# Reading the interface between a minibinder and a NusG family protein

A proline sits in a loop of the target, with hydrophobic side chains toward one side of the site and a cluster of arginines toward the other. The target is a transcription termination/antitermination NusG family protein from Oscillospiraceae, possibly a single domain of it.

Target sequence: MIYVIYVQSGREHDVVATLRDKNINAYAPAHDLLERKGGVWRMVRRMIFPTYVFVNSEGITDELYYTVKNTVGVLRFLGRPPTPLPMSEEVRLRWILDVENLTVSRGYINSGKVTITEGLLKGREHCIVKYSKRRKRCTLYCEINGRRHYFDVAAELEKI

The starting minibinder has 64 residues and three helices: DDEDEDLPPMERYLRRHARNFIEMLSEEMGLNKAETKQKIRILLRQADKPEAQMFYRIGLKLLQ

In silico complex, binder last:
Amino acid sequence: MIYVIYVQSGREHDVVATLRDKNINAYAPAHDLLERKGGVWRMVRRMIFPTYVFVNSEGITDELYYTVKNTVGVLRFLGRPPTPLPMSEEVRLRWILDVENLTVSRGYINSGKVTITEGLLKGREHCIVKYSKRRKRCTLYCEINGRRHYFDVAAELEKI
Amino acid sequence: DDEDEDLPPMERYLRRHARNFIEMLSEEMGLNKAETKQKIRILLRQADKPEAQMFYRIGLKLLQ
Repeated sequence: MIYVIYVQSGREHDVVATLRDKNINAYAPAHDLLERKGGVWRMVRRMIFPTYVFVNSEGITDELYYTVKNTVGVLRFLGRPPTPLPMSEEVRLRWILDVENLTVSRGYINSGKVTITEGLLKGREHCIVKYSKRRKRCTLYCEINGRRHYFDVAAELEKI
Repeated sequence: DDEDEDLPPMERYLRRHARNFIEMLSEEMGLNKAETKQKIRILLRQADKPEAQMFYRIGLKLLQ
């Protein structure tokens, strides 16, 4: 099950490190994006969900709850009491949590139809909401606690 | 989203997530607009990293 922890902005990595030191399976997913500065494209690392930390656990014991609550930078669990994400949300979120692929996705746009030939988005074209050629990013979404969260993934698509 | 294309890249990135943060904060804590602003002001005073400070300032601007 995936639980969500709400943290102070800028403390996501510190919270994950602290929780992992205490054998709690915590995640703050990040990926590389392209940014143009001074005419030069650079890879920059961005958190996908700033202010969120995700915990993979079969339940929240009192010990786990207070360990998290007492961690510097933690605001609260989502839900009262802490409530795991529904299965439909968990499934979409897990492929994001497991992302180790830093490769820019590549492919084509033909009459509004996106085809991904390589990279993270291959096989996930149906999740793409839009593409920005100027920013070299596809926008996707997932739901967290019933609320859409949009995020970008680096992509270079050729119009044909 | 297109209206944000001329913003600095960091500000564009942070603005999207600050909106989500405000919505989740107010819903999960049962805060009205004034209480949400006050909570974000407290978080801004506690922030010691420039990116976090920018995030919270953007949040206050969105609540105007």

All structures and binding effects here are calculated, and only experiments could confirm them. Each step makes one or two replacements in the working design, the best binder so far.

## Around the proline loop

Step 1 changes binder histidine 17 to glutamine. The histidine, in helix 1, rests against target Pro50. Computed binding goes down, so histidine stays. Glutamine still touches Pro50 and adds a hydrogen bond to the backbone of target Tyr150, which suggests that the ring's fit is worth more than the extra bond.

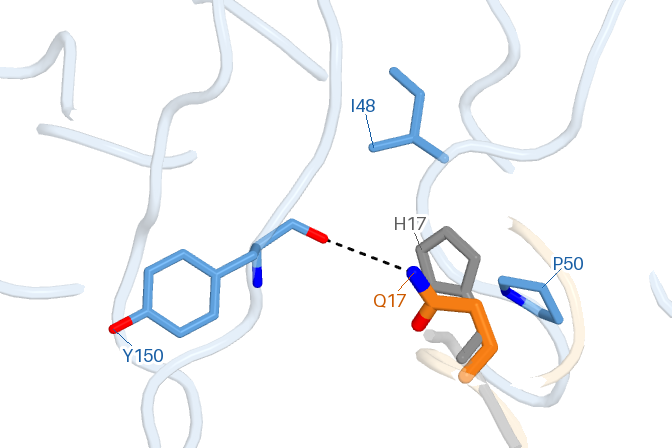
Histidine 17 (gray) to glutamine (orange), with target Ile48, Pro50 and Tyr150 in blue. Dashes in these pictures mark polar contacts in a single prediction; the discussion ignores those that don't recur across predictions.

Step 2 pairs tyrosine 13 to histidine with leucine 43 to proline. The tyrosine lies against target Arg46 and Pro50 and hydrogen-bonds to the Met47 backbone, while the leucine touches target Gln8. The variant is a poorer predicted binder and is dropped. Histidine keeps the hydrogen bond but trades Arg46 for target Ile48, and proline makes no lasting contact. Either the smaller ring or a proline-distorted helix 2 could be responsible.

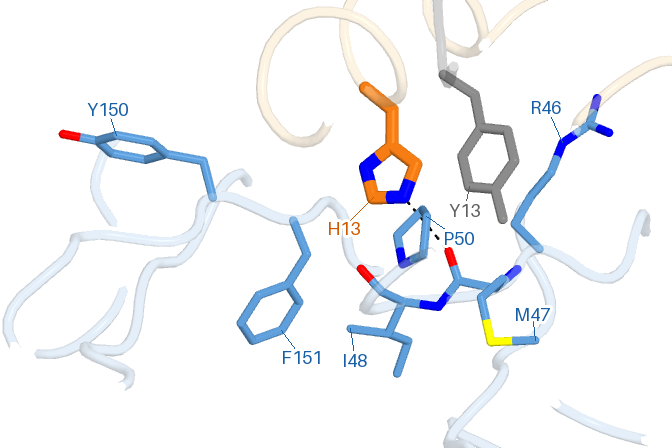
Tyrosine 13 to histidine, near target Arg46, Met47, Ile48 and Pro50.

Step 3 changes histidine 17 to lysine, again beside target Pro50. This version is predicted to bind more weakly and is set aside. Lysine keeps that contact and bonds to the backbones of target Ile48 and Tyr150, but binder Tyr13 loses touch with Pro50. The flexible chain may disturb its neighbour's packing.

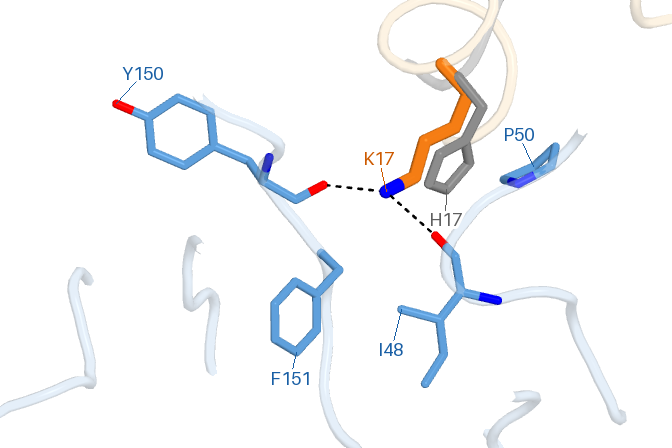
Histidine 17 to lysine, with target Ile48, Pro50, Tyr150 and Phe151.

## The serine loop and the flanks

Step 4 combines alanine 52 to serine with lysine 61 to arginine, both in helix 3. The alanine touches target Ser9, whereas the lysine has no regular partner. Computed binding goes up, and both replacements enter the working design. Serine keeps the packing and adds hydrogen bonds to Ser9 and to the backbones of target Ser9 and Gly10. A small hydroxyl suits this polar loop and is the likelier cause, since the arginine makes no stable contact, though neither is tested alone.

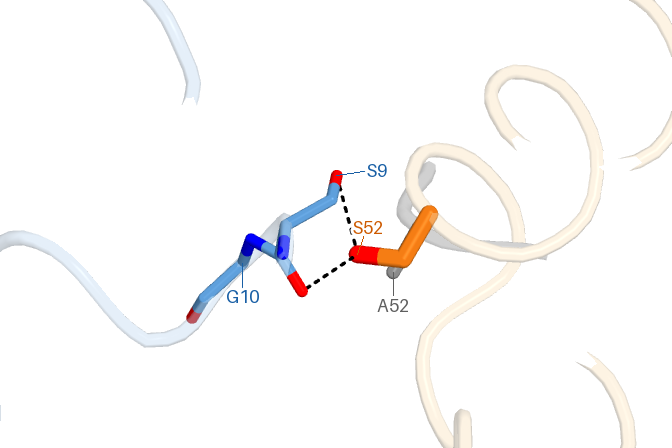
Alanine 52 to serine, beside target Ser9 and Gly10.

Step 5 changes methionine 10 to glutamate and glutamine 46 to leucine. The methionine grazes target Arg46, and the glutamine grazes target Gln8 and Arg11. The result is a poorer predicted binder, so neither is kept. Glutamate only brushes target Glu35 and Arg46, and leucine only Arg11. Such faint contacts do not explain the loss.

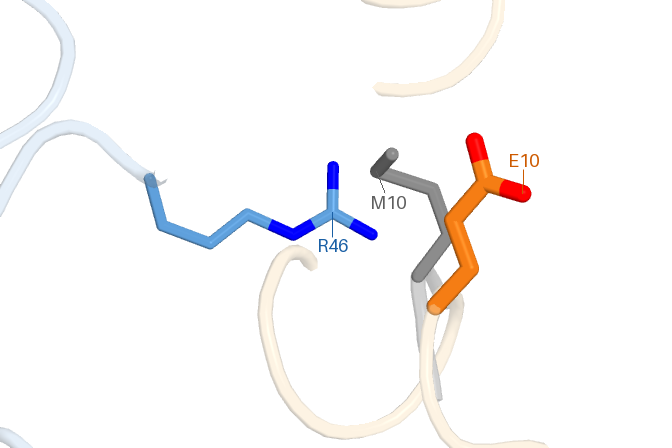
Methionine 10 to glutamate, near target Arg46.

Step 6 brings aspartate 2 to isoleucine and glutamate 27 to aspartate. The old aspartate has no settled contact, and the glutamate forms a salt bridge with target Arg147. Computed binding is essentially unchanged, and the working design stands. Isoleucine finds no partner, while the shorter acid keeps the bridge, so either length seems adequate.

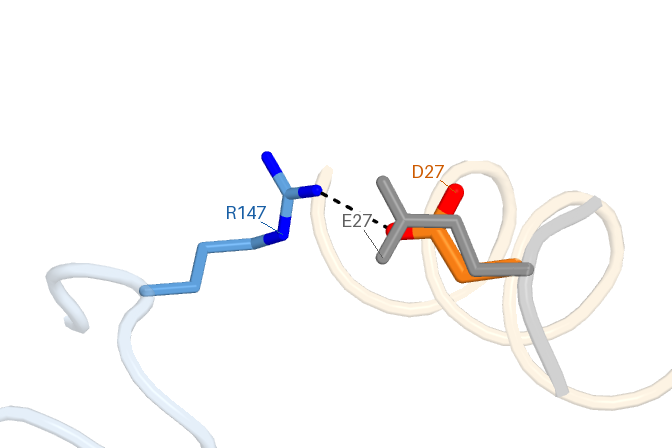
Glutamate 27 to aspartate, beside target Arg147.

## Along helix 1 and its neighbours

Step 7 reverses two charges, arginine 16 to glutamate and glutamate 28 to lysine. The arginine lies on target Tyr150 and pairs with Asp152. The glutamate touches target Tyr6 and Leu78 and hydrogen-bonds to Asn145 and the Gly79 backbone. Computed binding goes down sharply, and both are discarded. No reliable bound arrangement emerges, so repulsion from Asp152 and broken bonds at position 28 remain only plausible causes.

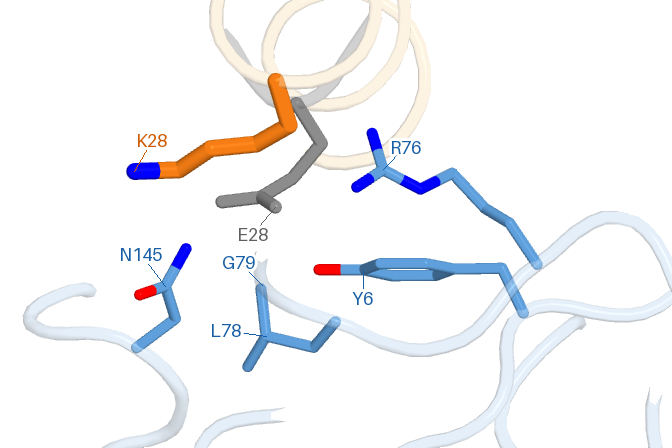
Glutamate 28 to lysine, with target Tyr6, Arg76, Leu78, Gly79 and Asn145.

Step 8 changes tyrosine 13 to leucine, at the contact with target Arg46, Met47 and Pro50. The variant is predicted to bind more weakly, so tyrosine remains. Leucine holds no persistent contact, probably because it lacks both the ring's reach and a side-chain hydrogen bond donor.

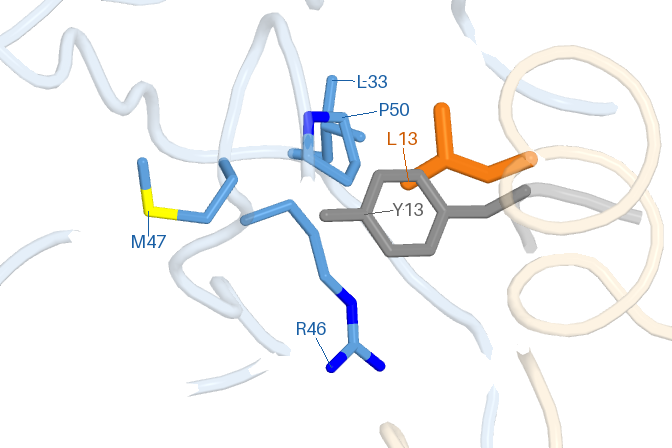
Tyrosine 13 to leucine, with target Leu33, Arg46, Met47 and Pro50.

Step 9 joins glutamate 5 to lysine with leucine 43 to serine. The glutamate holds target Arg134 through a salt bridge and a backbone hydrogen bond, and the leucine meets target Gln8. This is a far poorer predicted binder and is not kept. Its placement on the target is uncertain. Lysine may be repelled by the arginines, or serine may remove useful packing.

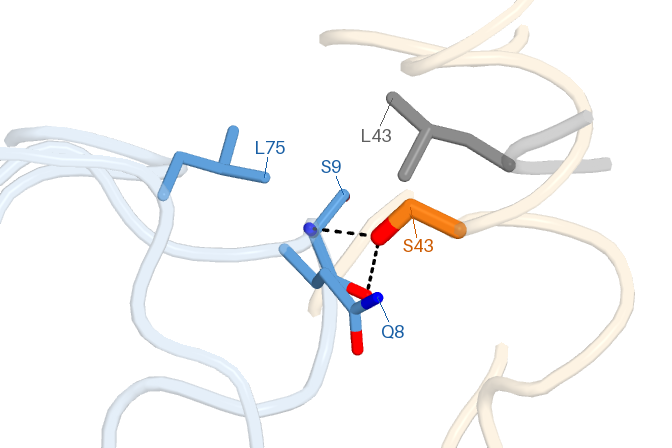
Leucine 43 to serine, near target Gln8, Ser9 and Leu75.

Step 10 changes histidine 17 to glutamine and serine 52 to valine. The histidine touches target Pro50, and the serine bonds to target Ser9 and Gly10. Computed binding goes down steeply, and both are rejected. The complex cannot be modelled with confidence. Glutamine alone cost less in step 1, which suggests that valine, branched and without a hydroxyl, adds to the damage.

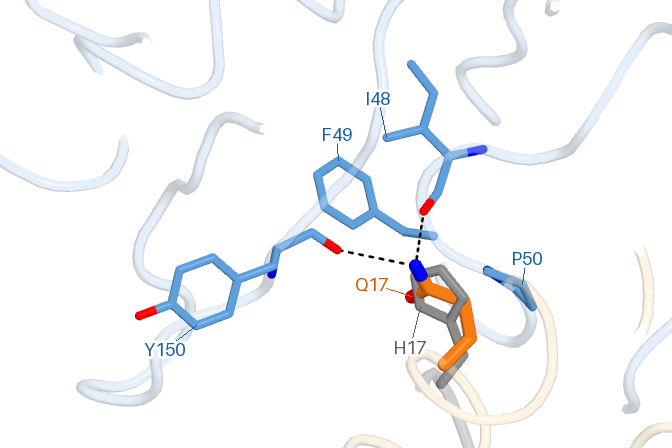
Histidine 17 to glutamine, with target Ile48, Phe49, Pro50 and Tyr150.

Step 11 changes arginine 16 to lysine, where the arginine contacts target Tyr150 and Asp152. The design is predicted to bind more weakly, so arginine stays. Lysine preserves the salt bridge to Asp152 but loses Tyr150. Charge alone appears insufficient, perhaps because arginine's flat guanidinium group lies better against an aromatic ring.

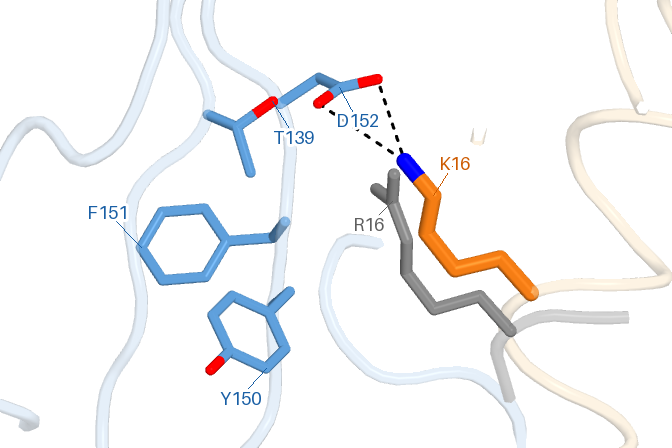
Arginine 16 to lysine, with target Thr139, Tyr150, Phe151 and Asp152.

## The arginine cluster and the binder's N terminus

Step 12 changes proline 9 to aspartate. The proline, early in helix 1, only skims target Glu35. Computed binding goes up, and aspartate joins the working design. It forms salt bridges with target Arg46, Arg135 and Arg137. These apparently outweigh both the nearby negative charge of Glu35 and the loss of the bridge from binder Glu27 to target Arg147.

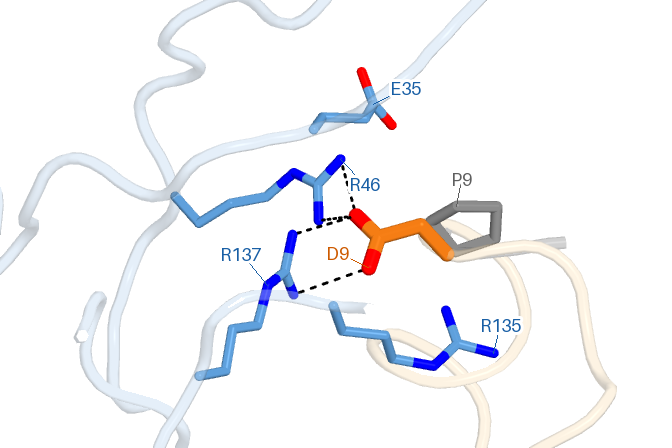
Proline 9 to aspartate, among target Glu35, Arg46, Arg135 and Arg137.

Step 13 changes aspartate 1 to histidine, at a terminus with no fixed target contact. Computed binding stays about level, and aspartate is retained. Histidine is equally unengaged, as expected outside the interface. Binder Glu27 regains its bridge without evident benefit.

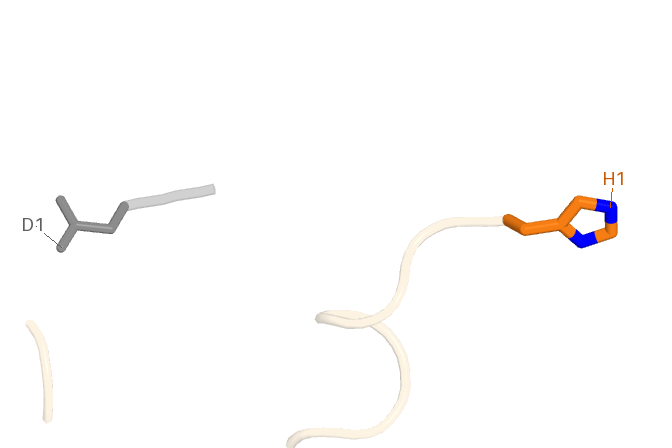
Aspartate 1 to histidine, with the old binder laid onto the new pose and no target residue close enough to draw.

Step 14 combines glutamate 5 to glutamine with phenylalanine 55 to arginine. The glutamate's backbone now bonds to target Arg134 and Arg135, and the phenylalanine rests on target Ser9 and Thr51. The variant is a much poorer predicted binder and is dropped. Glutamine keeps only the Arg135 bond, while arginine bonds to Ser9 and exchanges Thr51 for target Pro50. Binder Asp9 also loses its bridge to target Arg46. Lost negative charge and lost aromatic packing could both contribute.

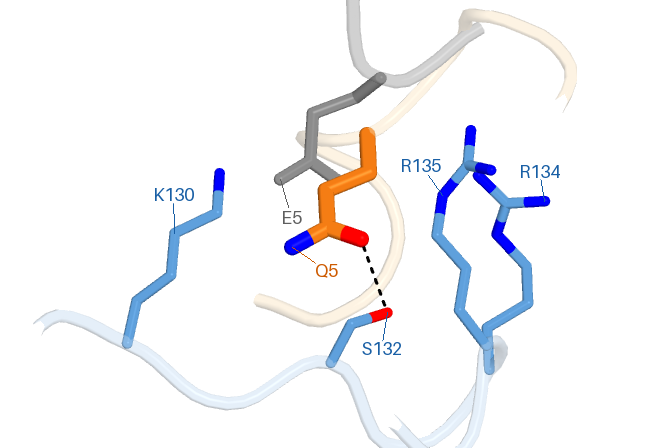
Glutamate 5 to glutamine, near target Lys130, Ser132, Arg134 and Arg135.

## The contact face of helix 1

Step 15 changes phenylalanine 21 to tyrosine. The phenylalanine sits against target Thr51 and Leu75. Computed binding goes down, and phenylalanine stays. Tyrosine retains Thr51 but loses Leu75, suggesting that its hydroxyl is awkward in this largely nonpolar spot.

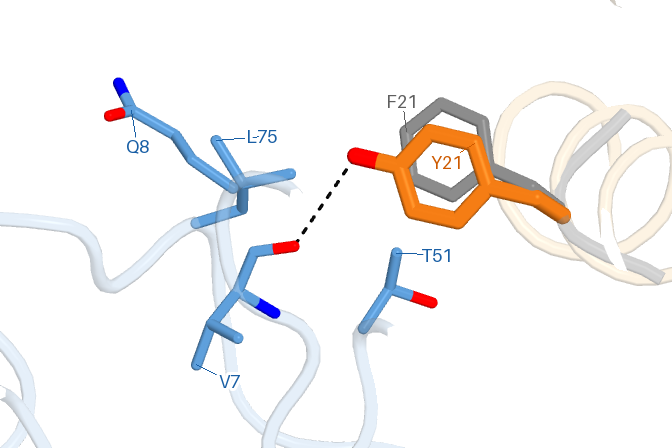
Phenylalanine 21 to tyrosine, with target Val7, Gln8, Thr51 and Leu75.

Step 16 changes histidine 17 to arginine at the contact with target Pro50. It is predicted to bind far more weakly and is discarded. Arginine touches target Pro50 and Phe151 and bonds to the Ile48 and Tyr150 backbones. However, binder Arg16 comes off Tyr150, and binder Asp9 loses its bridge to target Arg46. As with glutamine and lysine, added hydrogen bonds seem unable to make up for the compact ring.

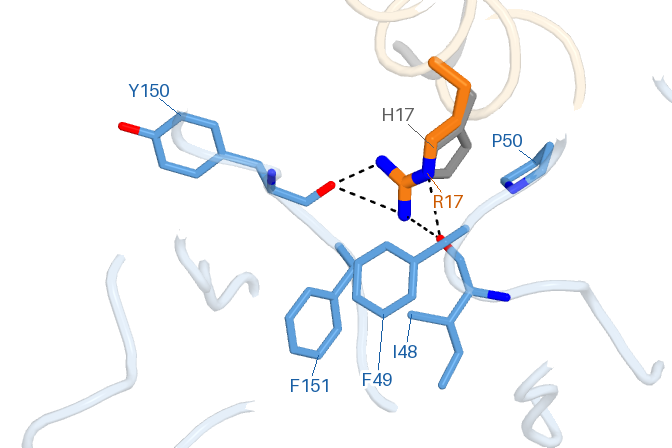
Histidine 17 to arginine, with target Ile48, Pro50, Tyr150 and Phe151.

Step 17 pairs aspartate 9 to phenylalanine with arginine 16 to lysine. The aspartate bridges to target Arg46, Arg135 and Arg137, and the arginine engages target Tyr150 and Asp152. Computed binding goes down a long way, and neither is adopted. Phenylalanine merely leans on Arg135, and lysine has no lasting contact. Lysine alone was less costly in step 11, so the missing aspartate bridges probably deepen the loss.

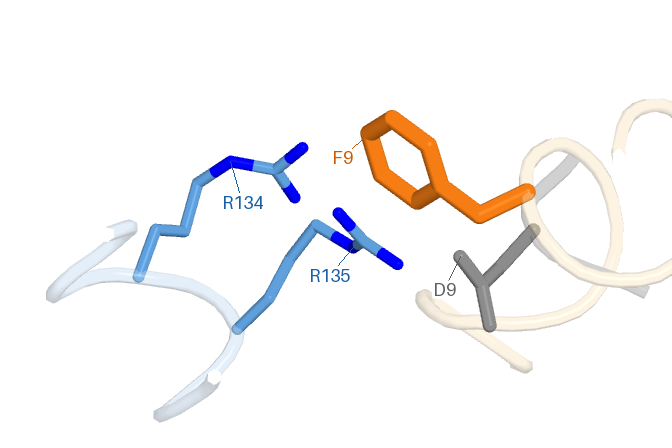
Aspartate 9 to phenylalanine near target Arg134 and Arg135, with the old binder laid onto the new pose.

## The whole interface

The best design carries proline 9 to aspartate, alanine 52 to serine and lysine 61 to arginine, and is predicted to bind far more tightly than the starting one.

Final sequence: DDEDEDLPDMERYLRRHARNFIEMLSEEMGLNKAETKQKIRILLRQADKPESQMFYRIGLRLLQ

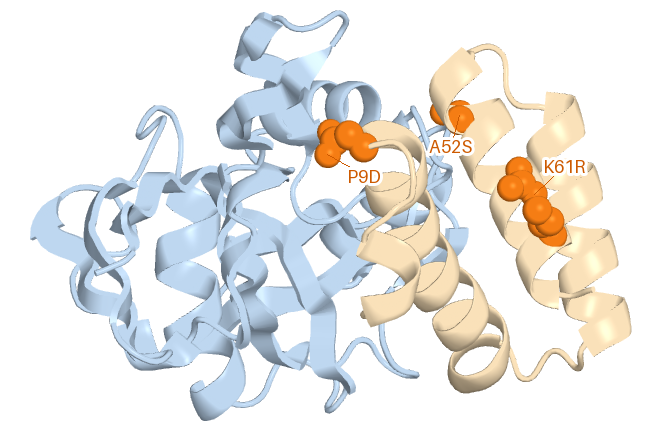
The final complex, with the target pale blue, the binder pale orange and the side chains that differ from the start as orange spheres.

The predictions favor an aspartate at binder position 9, facing the target's arginine cluster. Along helix 1 they prefer tyrosine at 13 and histidine at 17 against target Pro50, arginine at 16 for target Tyr150 and Asp152, and phenylalanine at 21 against target Leu75. Paired replacements give less certain support to a small hydroxyl at 52, acids at 5 and 28, leucine at 43 and an aromatic ring at 55.

They disfavor smaller side chains at 13, long flexible ones at 17, a hydroxyl at 21 and, probably, charge reversals at 5, 16 or 28. In these models, new polar contacts tend to help where they leave the existing ring packing intact.